# An antibody Fv at the strand and helix of a GyrI-like domain

A glutamate on a β-strand distinguishes this site, offering hydrogen bonds through both its backbone and its side chain. It belongs to the target, a GyrI-like domain-containing protein from Burkholderiaceae, and lies near a helix bearing aromatic residues and a loop bearing arginines. The binder is an antibody Fv. Every structure and binding outcome described here is computed, and none has been measured.

Target sequence: MPQEGEAIEPMHVDGGLYAVHRLVGPYALIAPTFHALYRGWLPQSGYARDNRPLLEVYRNPAIAGLQHACVTDLMIPIRKD

Starting Fv: VH: QVQLVQSGAEVKKPGSSVKVSCKASGGILIYDALSWVRQAPGQGLEWMGWINLLYGETNYAQKFQGRVIITADESSNTAYMELNSLKSEDTAVYYCAKTFVEKTGGVKIYDNIGLSIWGQGTMVTVSS VL: DIVLTQTPLSLPVSLGDQASISCRSSQSLLDSNGNTYLHWYLQKPGQSPKLLIYKVSNRASGVPDRFSGSGSGTDFTLKISRVEAEDLGVYFCSQTLHNKPITFGAGTKLELK

Folding the sequences together gives this model.
């Protein structure tokens, strides 16, 4: 069950608030995870989306055969209304 | 590198409708908005609206409100623009277009940095 | 809607000339995030528009150094330091300020004298 990989924490980054989800796994999971965050998590979160850019932060280099170890922080700009 | 491939040219009668498709390949539509822009012969560019699959939202230019429907099918990676109640002044090339993703220092940045990826255009001719 | 006014509408040049195109916005294109959402496109005959400059002054990939953009707030300029034959066509400015309909200038045709 990937519930631990779906933990989301608000963080201040570059002068703004972001919801940060740490994705551990293949890059192919990035797009569906963002979709789930924006359509599933965000509407229930108590935050509103903000106009600042959406960010993908690669925390380690991609290594062939080690896709399960890729760490990507998915960062959604949010604001408290 | 994302490519946008549009459906072929259409000849339509006044009062009918047209539906133009825009299929993405080499990438996924879901990260930001896909826009539709038209250009009448010898004229400038006119934004019609956008669909944002990430937010599940559409937005239409006021001029086209009530006549345009923009949709997408995520499973086929294809967006559609339907324009109803066609008139001769709707004769134009119709483009789908989207922004590119900026990359710097191990970060991809998704911002509204202009329409960098364009389909080849679909000529729609409306004549009696 | 944000109106973008381009001048001139037609710009005849000789190859090797410097060219300058102005775009004026009906309101500021500076967003609260500190970015200014003004972009430039070139459309060559029979082709789709091509992004040249985004966010005032950033060259898109593959765009030569002879293209430069400048400006702030409501007044913007595209310059071509030395016009080449491949630069001929129609130049559009455009804005993508968030929560606003995208708009384009009327275009500037860069053409040989």
């Amino acid at each position: 069950m990937p519930q631990e990989g779906e933990a989301i924490e608000p963080m201040h980054v570059d002068g703004g608030l972001y919801a940060v989800h740490r994705l551990v796994g293949p890059y192919a999971l990035i797009a569906p995870t963002f979709h789930a965050l924006y359509r599933g998590w965000l509407p229930q979160s108590g935050y509103a989306r903000d106009n600042r850019p959406l960010l993908e932060v690669y925390r380690n280099p991609a290594i062939a055969g080690l896709q399960h170890a890729c760490v990507t922080d998915l960062m959604i700009p949010i604001r408290k209304d | 590198q994302v490519q946008l491939v549009q459906s072929g040219a259409e000849v339509k009668k006044p009062g009918s409708s047209v539906k133009v498709s825009c299929k993405a390949s080499g990438g996924i539509l879901i990260y930001d908005a896909l826009s539709w822009v038209r250009q009448a012969p010898g004229q400038g560019l006119e934004w019609m609206g956008w669909i944002n699959l990430l937010y599940g939202e559409t937005n239409y230019a006021q001029k086209f409100q009530g006549r345009v429907i923009i949709t997408a099918d995520e499973s086929s990676n294809t967006a559609y623009m339907e324009l109803n109640s066609l008139k001769s002044e709707d004769t134009a090339v119709y483009y789908c277009a989207k922004t590119f993703v900026e990359k710097t220092g191990g970060v991809k940045i998704y911002d509204n940095i202009g329409l960098s990826i364009w389909g080849q255009g679909t000529m729609v001719t409306v004549s009696s | 809607d944000i109106v973008l006014t381009q001048t001139p509408l037609s710009l005849p040049v000789s190859l090797g000339d410097q060219a300058s195109i102005s775009c004026r916005s009906s309101q500021s294109l500076l967003d609260s995030n500190g970015n200014t959402y003004l972009h430039w496109y070139l459309q060559k005959p029979g082709q789709s528009p091509k992004l040249l400059i985004y966010k005032v002054s950033n060259r898109a990939s593959g765009v030569p150094d002879r293209f430069s953009g400048s400006g702030s707030g409501t007044d913007f300029t595209l310059k071509i330091s030395r016009v080449e034959a491949e630069d001929l066509g129609v130049y559009f400015c455009s804005q993508t300020l968030h929560n606003k309909p995208i708009t384009f200038g009327a275009g500037t045709k860069l053409e040989l004298k």

Numbering is sequential along each chain. Fv residues are marked heavy or light, and all others belong to the target. At the start, CDR-H3 pairs its backbone with target L54, E56 and Y58, while heavy Y31 and heavy Y110 hydrogen-bond to the side chain of E56, the glutamate above. CDR-H1 and CDR-H2 cover the helix, and the light chain reaches the loop at N51. Each mutant is built on, and compared with, the best design so far, called the baseline.

## The ends of the strand and the helix face

Heavy G106R + light N33R is a better predicted binder and becomes the baseline. Heavy R106 keeps the glycine's backbone bond to Y58, adding packing and a side-chain hydrogen bond to that residue's backbone. In CDR-L1, light R33 rests against R52 and P53, where asparagine only grazed the loop. Longer side chains plausibly extend the interface at both ends, though their contributions cannot be separated.

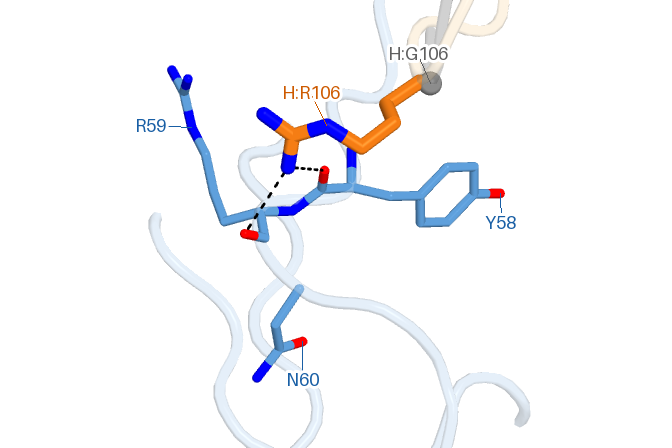
Heavy G106R beside target Y58, R59 and N60, with the old side chain gray, the new one orange and target residues blue. The close-ups each come from a single predicted structure, whose polar contacts are dashed; the text follows the consensus of the predictions, so the two can differ.

Heavy Y31V + heavy V107S comes out far behind in the prediction. The CDR-H1 tyrosine lay against target I30 and A31 and bonded to the A31 backbone, whereas valine scarcely reaches the helix. In CDR-H3, serine retains V57 but loses L55. Both mutations remove nonpolar surface, which probably loosens the fit.

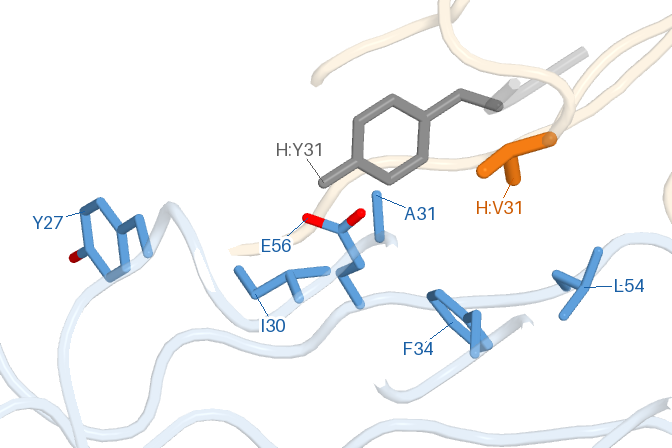
Heavy Y31V with target I30, A31, F34 and E56.

Heavy L53D + heavy L54V + heavy K108N + light R33I is a predicted loss. Heavy D53 adds a salt bridge to R39, and heavy N108 adds hydrogen bonds to E56 and Y58. However, heavy V54 exchanges target L54 for Y38, and light I33 gives up P53. New polar bonds must repay the cost of shedding water, so they may not offset the altered packing.

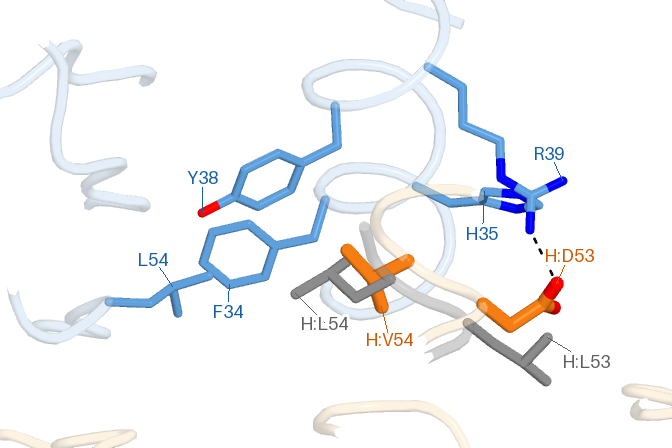
Heavy L54V and heavy L53D with target F34, H35, Y38 and R39.

Heavy Y55R + heavy Y110G + heavy D111I + light N99W is predicted to be severely damaging. The Fv can no longer be placed reliably, so only the former contacts offer clues. Glycine removes the ring that heavy Y110 laid on target L54 and E56, and heavy R55 puts a positive charge where tyrosine met Y38 and R49. Either could contribute.

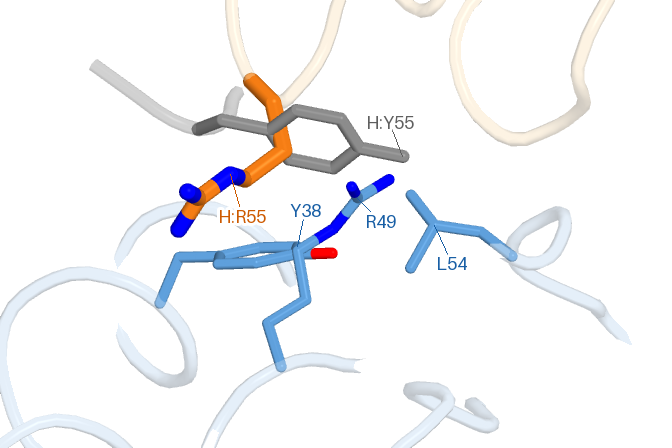
Heavy Y55R with target Y38, R49 and L54.

Heavy I30L + heavy K103R + light A60L + light H98Q comes out ahead in the prediction, and all four mutations are carried forward. Heavy R103 settles against Y58, whereas lysine had no stable partner. Heavy L30 loses the isoleucine's contact with H35, light Q98 only brushes N51, and light L60 makes no lasting contact. Arginine's flat guanidinium group suits aromatic rings, making the Y58 contact a plausible but unisolated cause.

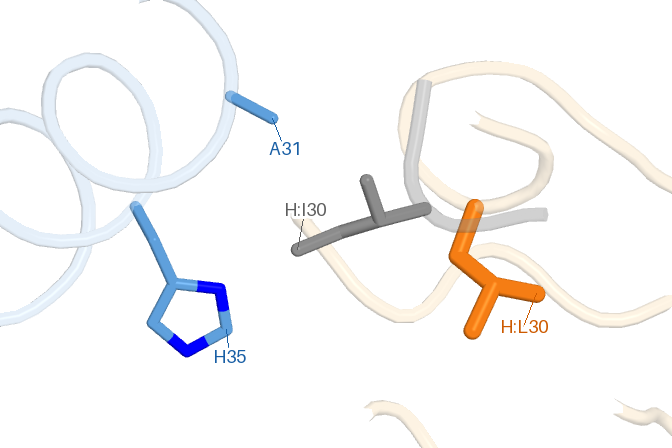
Heavy I30L with target A31 and H35.

## CDR-H2 and the middle of the strand

Heavy L54V + heavy G56D + heavy E57Y + heavy V107E is a much poorer predicted binder. No dependable complex emerges. In the baseline, heavy L54 nestles among target F34, H35, Y38 and L54, heavy E57 pairs with R49, and heavy V107 covers L55 and V57. The mutations shorten the first, neutralize the second and charge the third, each a conceivable mismatch.

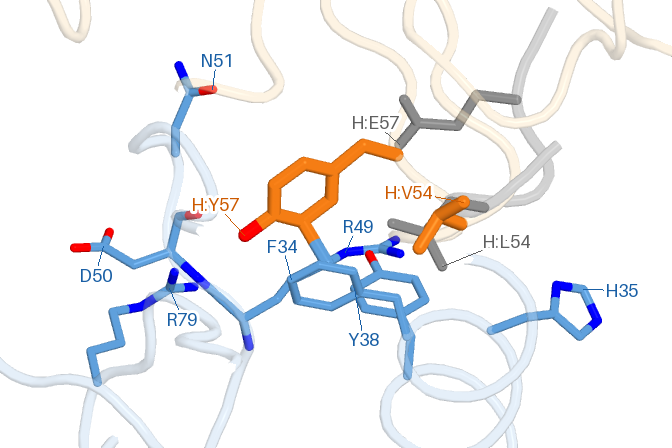
Heavy L54V and heavy E57Y with target F34, H35, Y38 and R49.

Heavy L54F + heavy I109P + heavy D111N + light Q98R is expected to hurt badly. Its binding geometry is unresolved. Phenylalanine may crowd the space that leucine occupies. Proline replaces an isoleucine that contacted P53 and L55, and could distort the paired CDR-H3 backbone on either side.

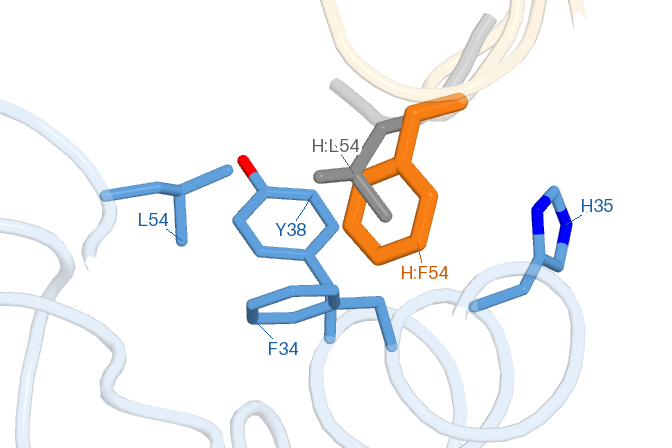
Heavy L54F, laid onto the earlier design's pose, with target F34, H35, Y38 and L54.

## CDR-H1 and CDR-H2 along the helix

Heavy Y31L + heavy Y55H + heavy G56L + light Q98N is predicted to be tolerated, without displacing the baseline. Heavy L31 reaches F34 as well as A31, and heavy H55 preserves the tyrosine's contacts with Y38 and R49. Heavy L56 newly meets R39, and light N98 hydrogen-bonds to N51. The contacts do not explain why these additions bring no net benefit.

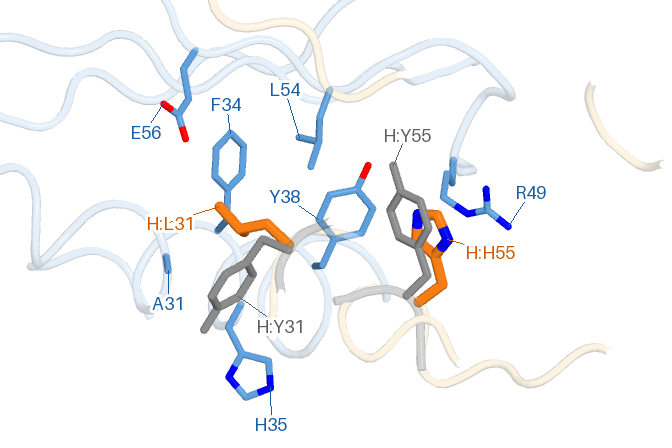
Heavy Y31L and heavy Y55H with target A31, F34, Y38 and R49.

Heavy Y31L + heavy L53I is a predicted gain and becomes the baseline. Leucine again spans A31 and F34, a nonpolar patch where tyrosine had retained only A31. Heavy I53 keeps its backbone bond to R39, while neighbouring heavy L54 gains such a bond and loses F34. Since heavy Y31L also appeared in the preceding neutral mutant, the benefit may come from heavy L53I or depend on the combination.

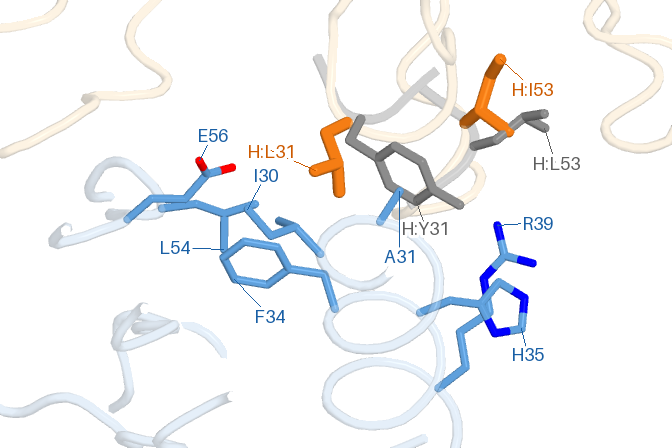
Heavy Y31L and heavy L53I with target A31, F34, H35 and R39.

Heavy I53L + heavy Y55L + heavy R106K + light Q98H comes out behind in the prediction. Each mutated position keeps its contacts, including the backbone bonds to R39 and Y58. Elsewhere, heavy L30 loses H35 while heavy L54 gains packing, so the contacts give no clear cause.

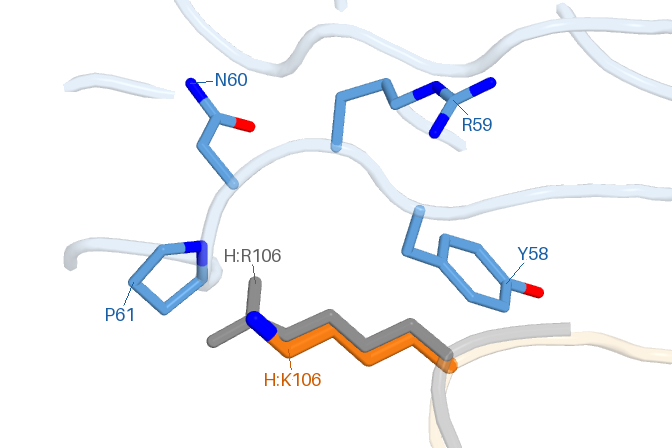
Heavy R106K with target Y58, R59, N60 and P61.

## The nonpolar contacts and their surroundings

Heavy S116G + light Y37L leaves predicted binding about the same and is not kept. Neither position, in CDR-H3 and CDR-L1 respectively, engages the target steadily before or after, which probably explains why smaller side chains are accepted.

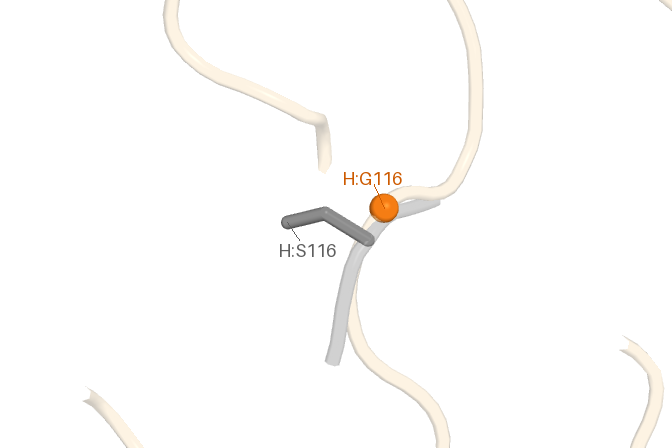
Heavy S116G, with no target residue close enough to be drawn.

Heavy L31V + heavy L54D + heavy V107Y + heavy K108M brings a large predicted loss. The modelled complex is too uncertain to assign contacts. Valine may fall short of A31 and F34, aspartate brings charge where leucine lay against Y38, and tyrosine may be too bulky beside V57. Methionine also removes a positive charge next to E56.

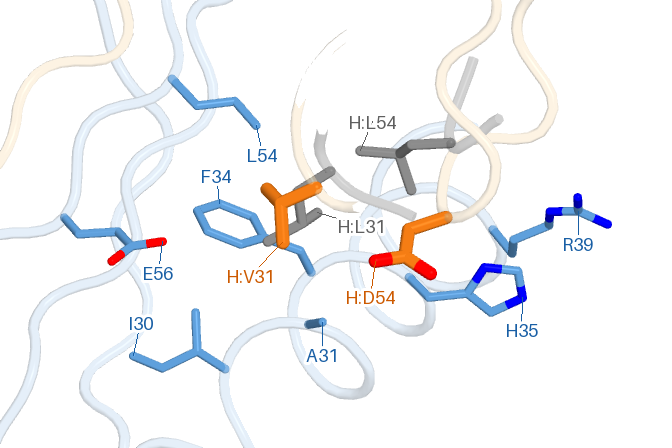
Heavy L54D and heavy L31V with target A31, F34, H35 and R39.

Heavy L30D + heavy L31Y + heavy L54V + heavy R103G is a far poorer predicted binder. The CDR-H1 pair keeps A31 but releases H35 and F34, and glycine abandons Y58. Heavy V54 contacts F34 and Y38, yet the CDR-H2 backbone bonds to R39 disappear. The damage seems spread over both helix and strand.

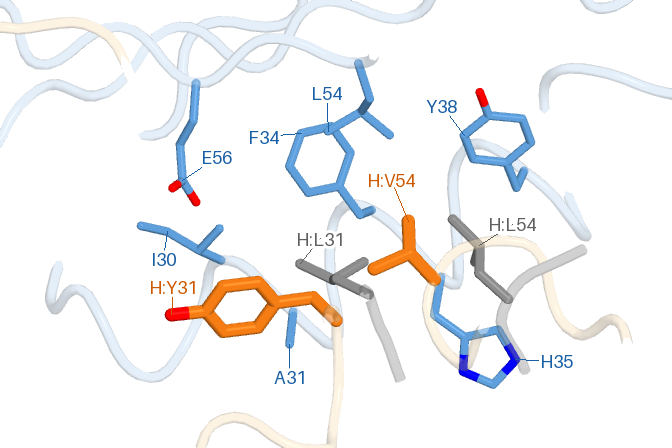
Heavy L54V and heavy L31Y with target A31, F34, H35 and Y38.

Heavy N52L + heavy I113L is neutral in the prediction, and the baseline stands. Although these positions lie in CDR-H2 and CDR-H3, neither the old nor the new side chains hold a persistent contact with the target.

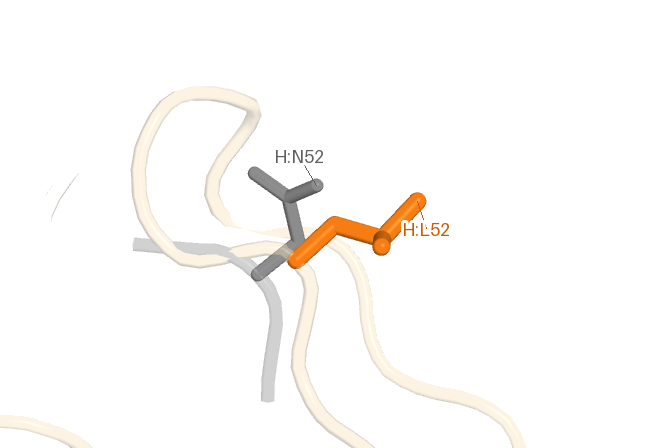
Heavy N52L, with no target residue near enough to show.

Heavy G105K + light N99G comes out level in the prediction and is set aside. The lysine only skims Y58, light G99 loses a faint contact with N51, and heavy V107 slips off V57. That packing contact appears dispensable in this setting.

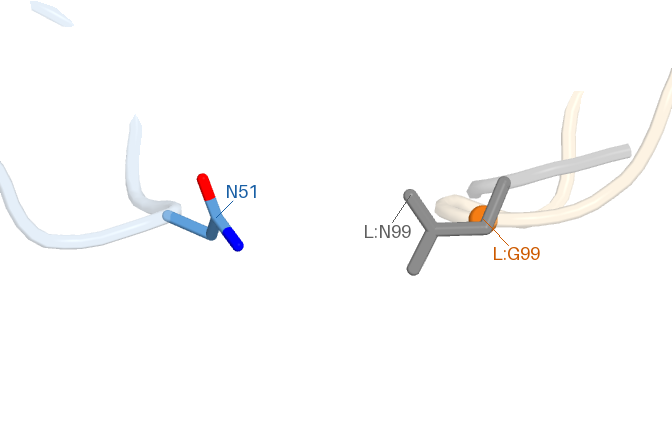
Light N99G beside target N51.

Heavy I28T + light K100Q is predicted to be tolerated, leaving the baseline unchanged. Neither original residue has a stable target partner. Threonine just reaches A31 and glutamine stays unengaged, consistent with peripheral positions.

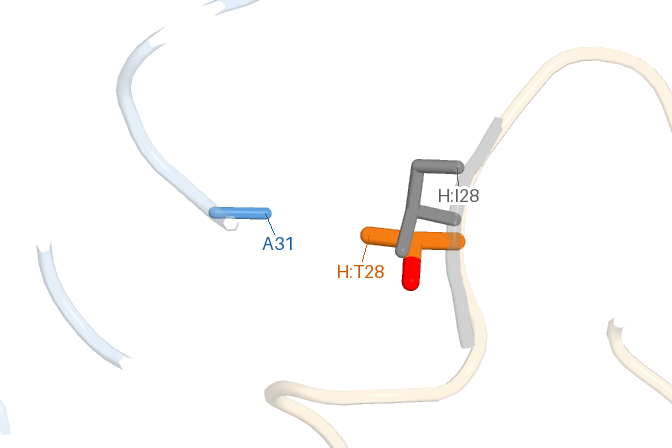
Heavy I28T beside target A31.

## The interface as a whole

The best design is heavy I30L + heavy Y31L + heavy L53I + heavy K103R + heavy G106R + light N33R + light A60L + light H98Q. It is a far better predicted binder than the starting Fv, and its interface is modelled with confidence.

Final Fv: VH: QVQLVQSGAEVKKPGSSVKVSCKASGGILLLDALSWVRQAPGQGLEWMGWINILYGETNYAQKFQGRVIITADESSNTAYMELNSLKSEDTAVYYCAKTFVERTGRVKIYDNIGLSIWGQGTMVTVSS VL: DIVLTQTPLSLPVSLGDQASISCRSSQSLLDSRGNTYLHWYLQKPGQSPKLLIYKVSNRLSGVPDRFSGSGSGTDFTLKISRVEAEDLGVYFCSQTLQNKPITFGAGTKLELK

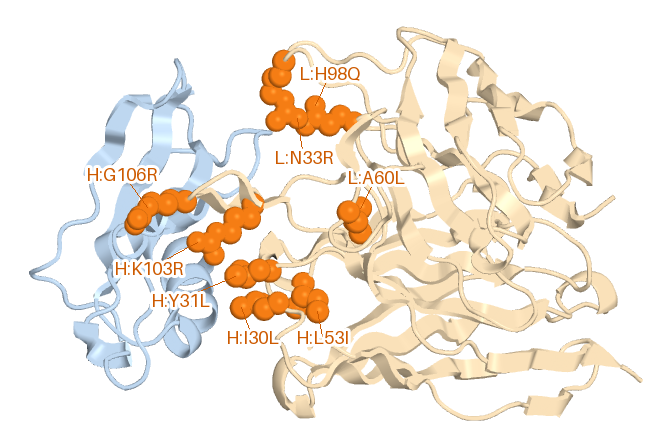
The final complex, with the target pale blue, the binder pale orange and side chains that differ from the start as orange spheres.

Along the strand, the predictions favor backbone pairing of heavy R106, heavy K108 and heavy Y110 with target Y58, E56 and L54. Heavy Y110 also bonds to the E56 side chain, while the aliphatic heavy V107 and heavy I109 cover V57, L55 and P53. Arginines flank this segment, heavy R103 against Y58 and light R33 against P53.

At the helix, they favor leucines at heavy 30, 31 and 54 against A31, F34, H35 and Y38, with isoleucine at heavy 53 and a ring at heavy 55. The target's arginines take acidic partners, heavy E57 for R49 and framework heavy E74 for R39, which also bonds to the CDR-H2 backbone.

The predictions argue against replacing heavy L54 or heavy V107, shortening heavy 31 to valine, or putting proline at heavy 109 or glycine at heavy 110. These warnings all come from combined mutations, so individual blame remains uncertain. Overall, the favored binder preserves the paired backbone and nonpolar fit, and does not trade them for extra polar bonds.